Researcher: The target is a SiaC family regulatory phosphoprotein domain-containing protein from Gammaproteobacteria, possibly just one domain of it: MKFEKTQRTPLVELSPESCLIKGECYPENIAEWSGPVLESLKQTMVEADSEFKVDIELYYFNSSSAKFLFDFFEFLEGSSEEGKKIRINWRYRAEDDTMQEAGEDFQEDITACEFNLVIVEYPSEEQG

The starting binder is a nanobody, numbered sequentially along its chain: EVQLVESGGGLVQAGGSLRLSCVASGITDRLKLMAWYRQPPGNERDWVATIFAGITEYADSVKGRFTVSRDNAKNTLYLQMNSLEPEDTATYYCWDYLRNIWGQGTLVTVSS

This is the structural model for those sequences.
Amino acid sequence: MKFEKTQRTPLVELSPESCLIKGECYPENIAEWSGPVLESLKQTMVEADSEFKVDIELYYFNSSSAKFLFDFFEFLEGSSEEGKKIRINWRYRAEDDTMQEAGEDFQEDITACEFNLVIVEYPSEEQG
Amino acid sequence: EVQLVESGGGLVQAGGSLRLSCVASGITDRLKLMAWYRQPPGNERDWVATIFAGITEYADSVKGRFTVSRDNAKNTLYLQMNSLEPEDTATYYCWDYLRNIWGQGTLVTVSS
Repeated sequence: MKFEKTQRTPLVELSPESCLIKGECYPENIAEWSGPVLESLKQTMVEADSEFKVDIELYYFNSSSAKFLFDFFEFLEGSSEEGKKIRINWRYRAEDDTMQEAGEDFQEDITACEFNLVIVEYPSEEQG
Repeated sequence: EVQLVESGGGLVQAGGSLRLSCVASGITDRLKLMAWYRQPPGNERDWVATIFAGITEYADSVKGRFTVSRDNAKNTLYLQMNSLEPEDTATYYCWDYLRNIWGQGTLVTVSS
């Protein structure tokens, strides 16, 4: 399942093995965008293998998108408590103190899933 | 159990500045997704600013004049208010989105 990147929403790719979220997330209506995304994740998790990899690489998100991310992680925590082995990689650029702090804040609340803070190097031309 | 306590309100002349604090007590983890709201006399509670992990957003009426920040070591949320106007007169509240709790409020009065 694939949700194409837009100006205000990230790329989301889902398979039975993995989830990728990449880009920026500041839609005008977070519930309208995130509802289908969360529903697709729930359906994918039913079919998922015993191991599931999540890669999140966001360059910006607003306060309403932060709430979505907390709900997203809460779902993954529940799935891990039910037996899935879930590895989450929070990927951020070394100079992005804001995304590093966000990852650290999310990591504090995550106990069932493996949550890794991963530094990446990326060219700036990937905006858009 | 978990409580949010605002302080720093008071009477100030138009053009002046105040710094509000919101201290969380009874918690074992850090403040995460937090906001400031204000309730002008006789009116509904209006959103002012939101902060998560250095990500900030402001209502148009306060943008450029107010700054929200936090000190993770102290579990404290701040609102620096500059260039105050009489329309900023209100009781100011902090809000914790994840715990769904309000502070008690601190009164700010801006006189002309």

Modeller: All structures and effects here are computed, from predictions assessed at the interface, rather than measured.

Researcher: Imagine a mutant of the starting binder with asparagine in place of Leu33 in CDR1 and proline in place of Phe52 in CDR2. How would its affinity compare?

Modeller: Predicted affinity is far lower, and no reliable complex emerges. Originally, Leu33 rests against the target's Ser63, Ala66 and Lys67, while Phe52 fills a patch including Phe61, Phe70 and Phe106. Both substitutions probably sacrifice hydrophobic packing.

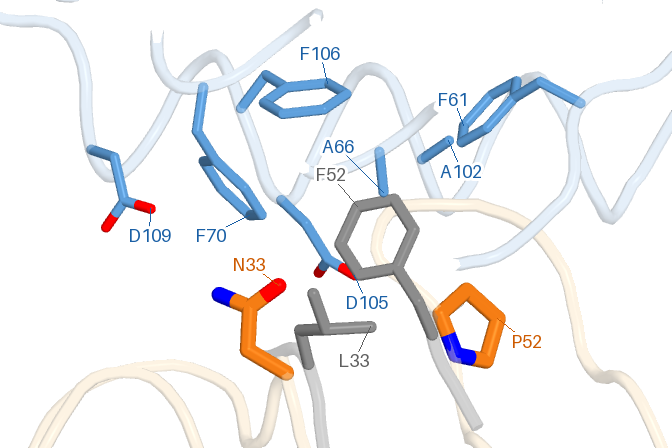
Asn33 and Pro52 are shown with target Phe61, Phe70 and Phe106, with old side chains gray, new ones orange and target residues blue. The close-ups each come from a single predicted structure, whose polar contacts are dashed; only those that persist from model to model count as bonds in the text.

Researcher: What's the verdict on glutamate in place of Tyr97, in CDR3?

Modeller: Favorable: predicted binding is stronger, and this becomes the baseline. Neither side chain makes a persistent target contact. The binder's Asp29 and Arg30 backbone pick up contacts with target Glu108, but these don't clearly explain the gain.

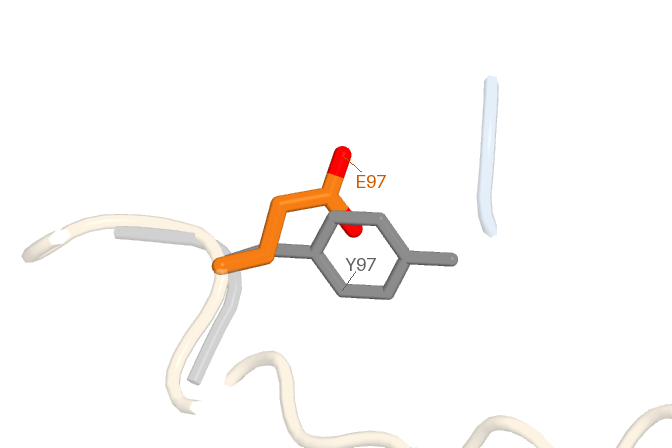
Glutamate replaces Tyr97, with no target residue near enough to draw.

Researcher: Isoleucine in place of Lys32, in CDR1, would impair recognition. True?

Modeller: True, and severely, by prediction. Lys32 forms salt bridges with the target's Glu108 and Asp109 and hydrogen-bonds to the Asp105 backbone. Isoleucine keeps only the packing against Phe70, suggesting that this acidic helix needs a long, positive partner.

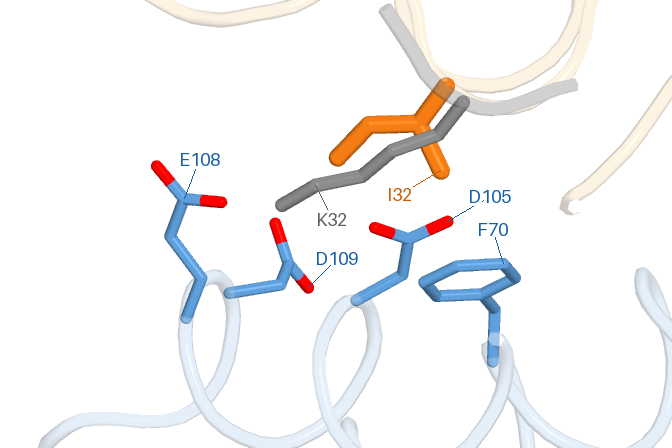
Isoleucine replaces Lys32, shown with target Phe70, Asp105, Glu108 and Asp109.

Researcher: How would affinity compare with histidine in place of Ile55 and glutamine in place of Glu57, both in CDR2?

Modeller: It is predicted to be much lower, with the binder repositioned. Histidine keeps isoleucine's contacts with target Phe61 and Thr98 and adds others. Glutamine, however, trades glutamate's hydrogen bonds to Ser63 for one to Tyr60. That lost anchor may matter, though the substitutions can't be separated.

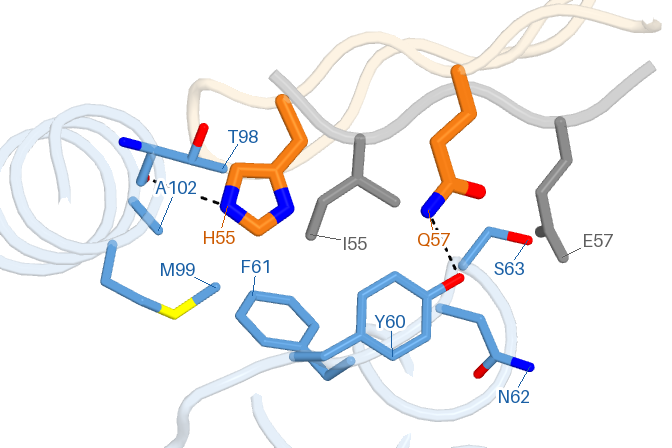
His55 and Gln57 are shown with target Tyr60, Phe61, Ser63 and Thr98.

Researcher: What's the verdict on leucine in place of Arg30, in CDR1, with alanine in place of Glu57?

Modeller: Strongly unfavorable: much weaker predicted binding. Leucine cannot make arginine's salt bridge to target Asp105, and alanine only grazes Ser63, where glutamate hydrogen-bonds. Either lost polar link could be responsible.

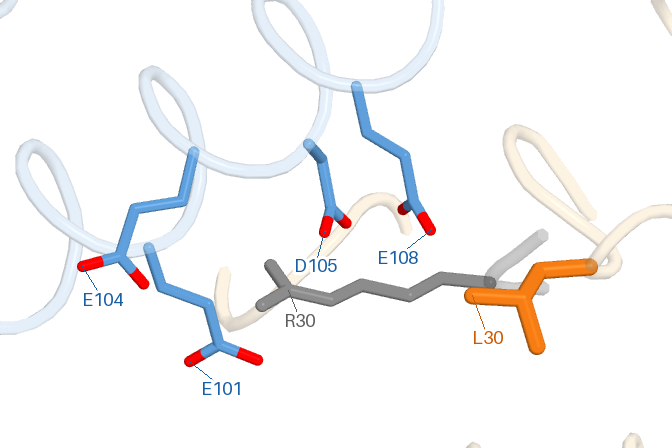
Leucine replaces Arg30, shown with target Glu101, Asp105 and Glu108.

Researcher: Leucine in place of both Phe52 and Gly54, in CDR2, would impair recognition. True?

Modeller: True, the predicted loss is large. Leu52 still reaches target Phe61 and Phe70, but loses Ala66, Ala102, Asp105 and Phe106. Leu54 adds packing on Asp97, Thr98 and Glu101. An underfilled aromatic patch could hurt, as could a greasy side chain among acids.

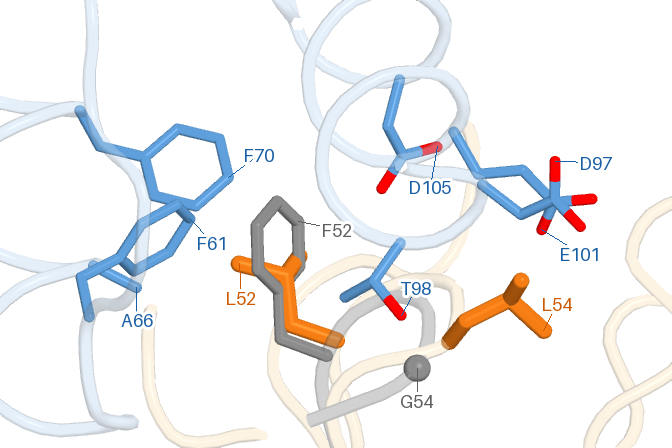
Leu52 and Leu54 are shown with target Phe61, Phe70, Asp97 and Glu101.

Researcher: Imagine histidine in place of Lys32 and tyrosine in place of Ala53, in CDR2. How would affinity compare?

Modeller: Far below the baseline, in the prediction. Histidine hydrogen-bonds to target Asp109 but lacks lysine's salt bridges. Tyrosine reaches Ala66 and Phe106, while the binder's Phe52 loses Phe70 and Ala102. Lost charge and crowding are both plausible causes.

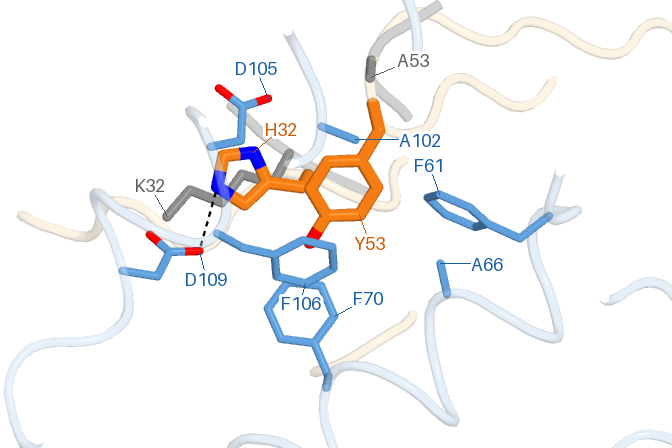
His32 and Tyr53 are shown with target Phe70, Phe106 and Asp109.

Researcher: And the verdict on leucine in place of Ala53 with aspartate in place of Glu57?

Modeller: Favorable: stronger predicted binding, so both join the baseline. Leucine keeps alanine's packing on target Glu101 and Ala102 and extends it to Asp105. The shorter aspartate stays beside Asn62 and Ser63, hydrogen-bonding to Asn62. The binder's Arg30 also gains a salt bridge to Asp109. The fit seems snugger, but neither substitution can be credited alone.

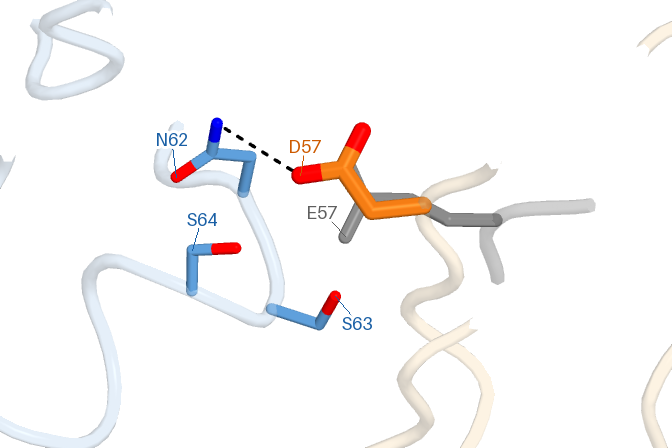
Aspartate replaces Glu57, shown with target Asn62, Ser63 and Ser64.

Researcher: Isoleucine in place of Leu33, with glycine in place of Leu98 in CDR3, would impair recognition. True?

Modeller: True, predicted recognition drops sharply, with no dependable placement of the binder. In the baseline, these leucines cover the target's Ala66, Lys67 and Phe70. Glycine removes a side chain and isoleucine branches closer to the backbone, so either might spoil that cover.

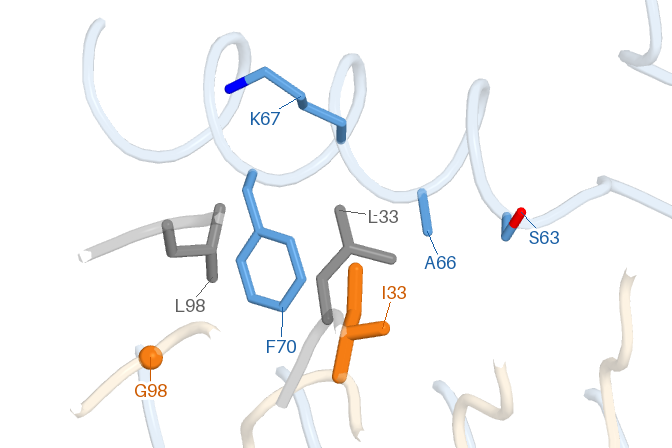
Ile33 and Gly98 are shown with target Ala66, Lys67 and Phe70.

Researcher: How would a CDR2 mutant with arginine in place of Gly54 and isoleucine in place of Thr56 compare?

Modeller: Its predicted affinity is higher, and it becomes the baseline. Where glycine has no lasting contact, arginine lies along target Asp97 and Thr98 and forms a salt bridge with Glu101. Position 56 just brushes Ser63 either way. The charge pair is the likelier explanation, though it isn't isolated.

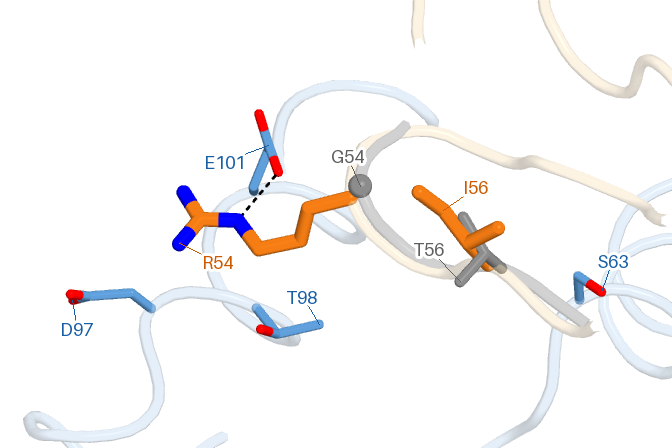
Arg54 and Ile56 are shown with target Ser63, Asp97, Thr98 and Glu101.

Researcher: What's the verdict on tyrosine in place of Leu33?

Modeller: Very unfavorable: predicted binding is far weaker. Tyrosine keeps target Ala66, reaches Phe70 and hydrogen-bonds to the Ser63 backbone, but gives up Lys67. The binder's Arg30 also loses its bridge to Asp109. Despite the new contacts, the ring probably fits less well than leucine.

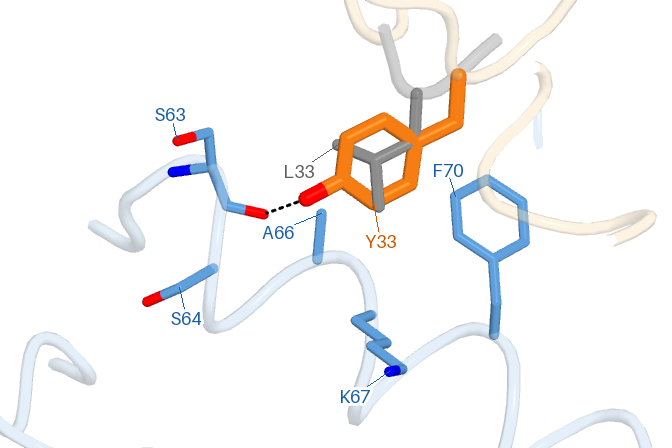
Tyrosine replaces Leu33, shown with target Ser63, Ala66, Lys67 and Phe70.

Researcher: Proline in place of both Phe52 and Ile55 would impair recognition. True?

Modeller: True, greatly so in the prediction, which yields no trustworthy complex. These side chains normally flank target Phe61, with Phe52 also reaching Phe70 and Phe106, and Ile55 reaching Thr98. Prolines likely strip that packing and distort CDR2.

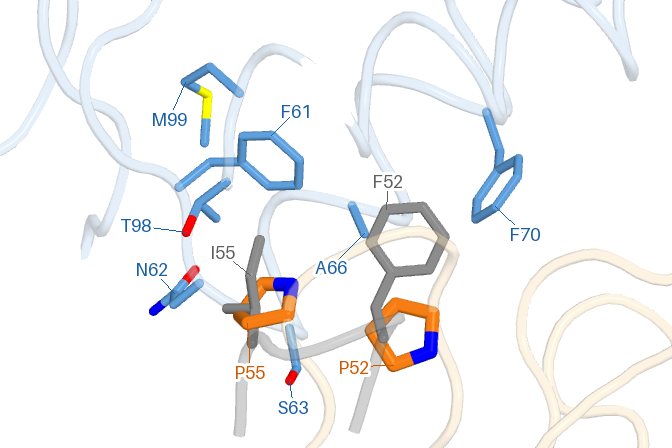
Pro52 and Pro55 are shown with target Phe61, Phe70 and Thr98.

Researcher: Imagine phenylalanine in place of Arg54 and valine in place of Ile55. How would affinity compare?

Modeller: Computed affinity is much lower. Phenylalanine touches target Glu101 but cannot pair with its charge, and loses Asp97 and Thr98. The shorter valine keeps Asn62 and Ser63 but misses Phe61 and Thr98. Both losses may contribute.

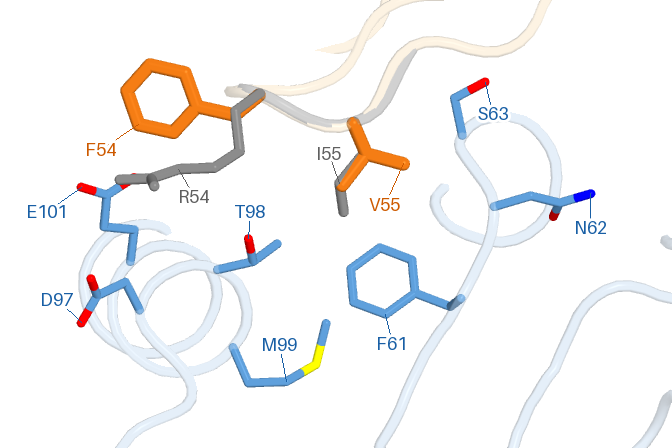
Phe54 and Val55 are shown with target Phe61, Thr98 and Glu101.

Researcher: What's the verdict on threonine in place of Asp57 with phenylalanine in place of Glu97?

Modeller: Unfavorable, with far weaker predicted binding and a shifted binder. Threonine loses the hydrogen bonds that aspartate now makes to target Ser63 and its backbone. The binder's Glu97 by now rests against target Lys67, which phenylalanine hardly reaches. Both acids may help hold the binder's orientation.

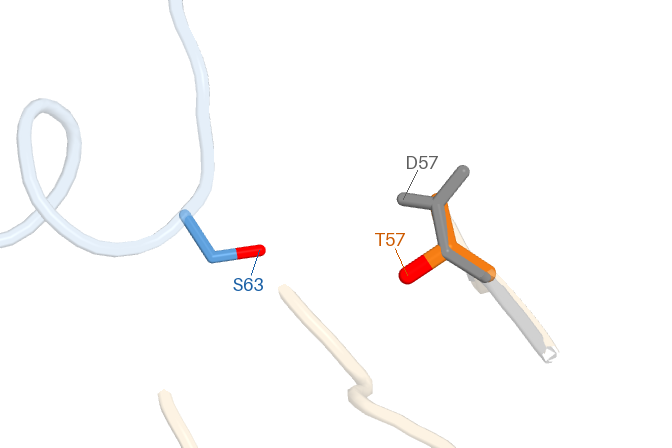
Threonine replaces Asp57 near target Ser63, with the old binder overlaid on the new pose.

Researcher: Leucine in place of Ile55 would impair recognition. True?

Modeller: Not true; predicted recognition stays about steady, and the baseline keeps isoleucine. Leucine drops target Asn62 but retains Phe61, Ser63 and Thr98. Reach seems to matter more here than branching.

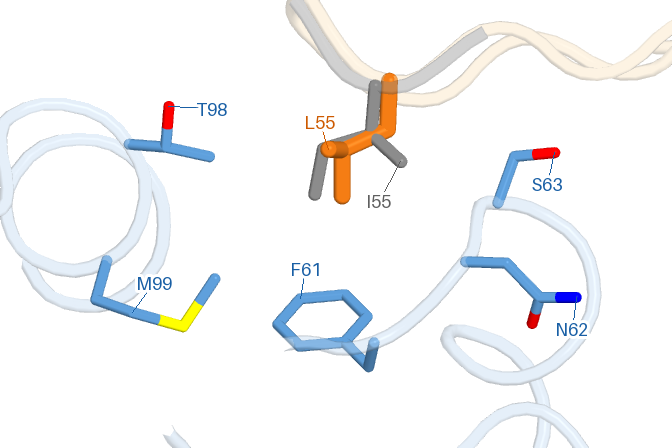
Leucine replaces Ile55, shown with target Phe61, Asn62, Ser63 and Thr98.

Researcher: How would affinity compare with asparagine in place of Arg54 and valine in place of Ile55?

Modeller: It is predicted to be lower. Valine again misses target Phe61 and Thr98, while asparagine offers Glu101 a hydrogen bond instead of a salt bridge. The drop is smaller than for phenylalanine with the same valine, suggesting that position 54 benefits from a polar partner for Glu101.

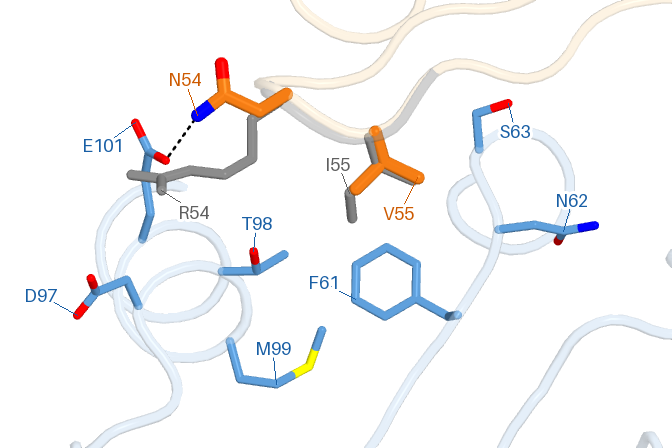
Asn54 and Val55 are shown with target Phe61, Thr98 and Glu101.

Researcher: What's the verdict on glycine in place of Leu33 with methionine in place of Leu53?

Modeller: Strongly unfavorable: much weaker binding is expected. Glycine abandons target Ala66 and Lys67. Methionine keeps Asp105 but trades Glu101 and Ala102 for Phe106, and the binder's Phe52 loses Phe61 and Phe106. Together they seem to disrupt the hydrophobic center.

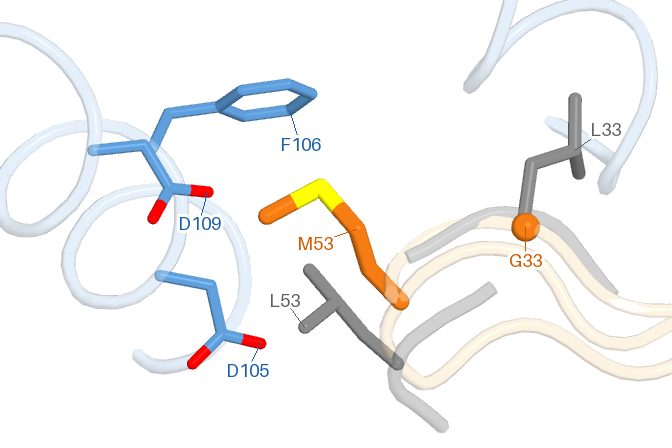
Gly33 and Met53 are shown with target Asp105, Phe106 and Asp109, with the old binder overlaid on the new pose.

Researcher: Which design is best overall?

Modeller: The baseline carrying Leu53, Arg54, Ile56, Asp57 and Glu97. It is predicted to bind far better than the start, with a confidently modelled interface: EVQLVESGGGLVQAGGSLRLSCVASGITDRLKLMAWYRQPPGNERDWVATIFLRIIDYADSVKGRFTVSRDNAKNTLYLQMNSLEPEDTATYYCWDELRNIWGQGTLVTVSS

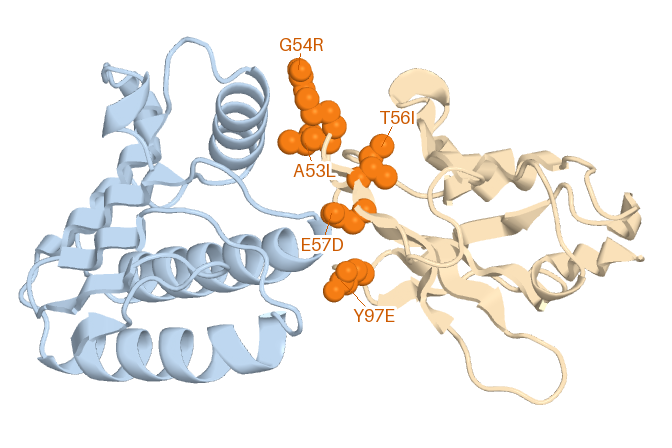
The final complex shows the target pale blue, the binder pale orange and the changed side chains as orange spheres.

Researcher: What does this target want from a binder?

Modeller: The predictions favor a hydrophobic center with polar anchors around it. The binder's Phe52 sits against target Phe61, Ala66, Phe70 and Phe106, supported by leucines at 33, 53 and 98, and isoleucine or leucine at 55. Positive side chains face the target's acids: Arg30 and Lys32 toward Asp105, Glu108 and Asp109, and Arg54 toward Glu101. An acid at 57 hydrogen-bonds to target Ser63, and glutamate beats tyrosine at 97, near Lys67.

They disfavor isoleucine at 32 and tyrosine at 33. From paired substitutions, and so less certainly, they also argue against prolines in CDR2, shrinking the hydrophobic side chains, and neutralizing positions 30, 54 or 57.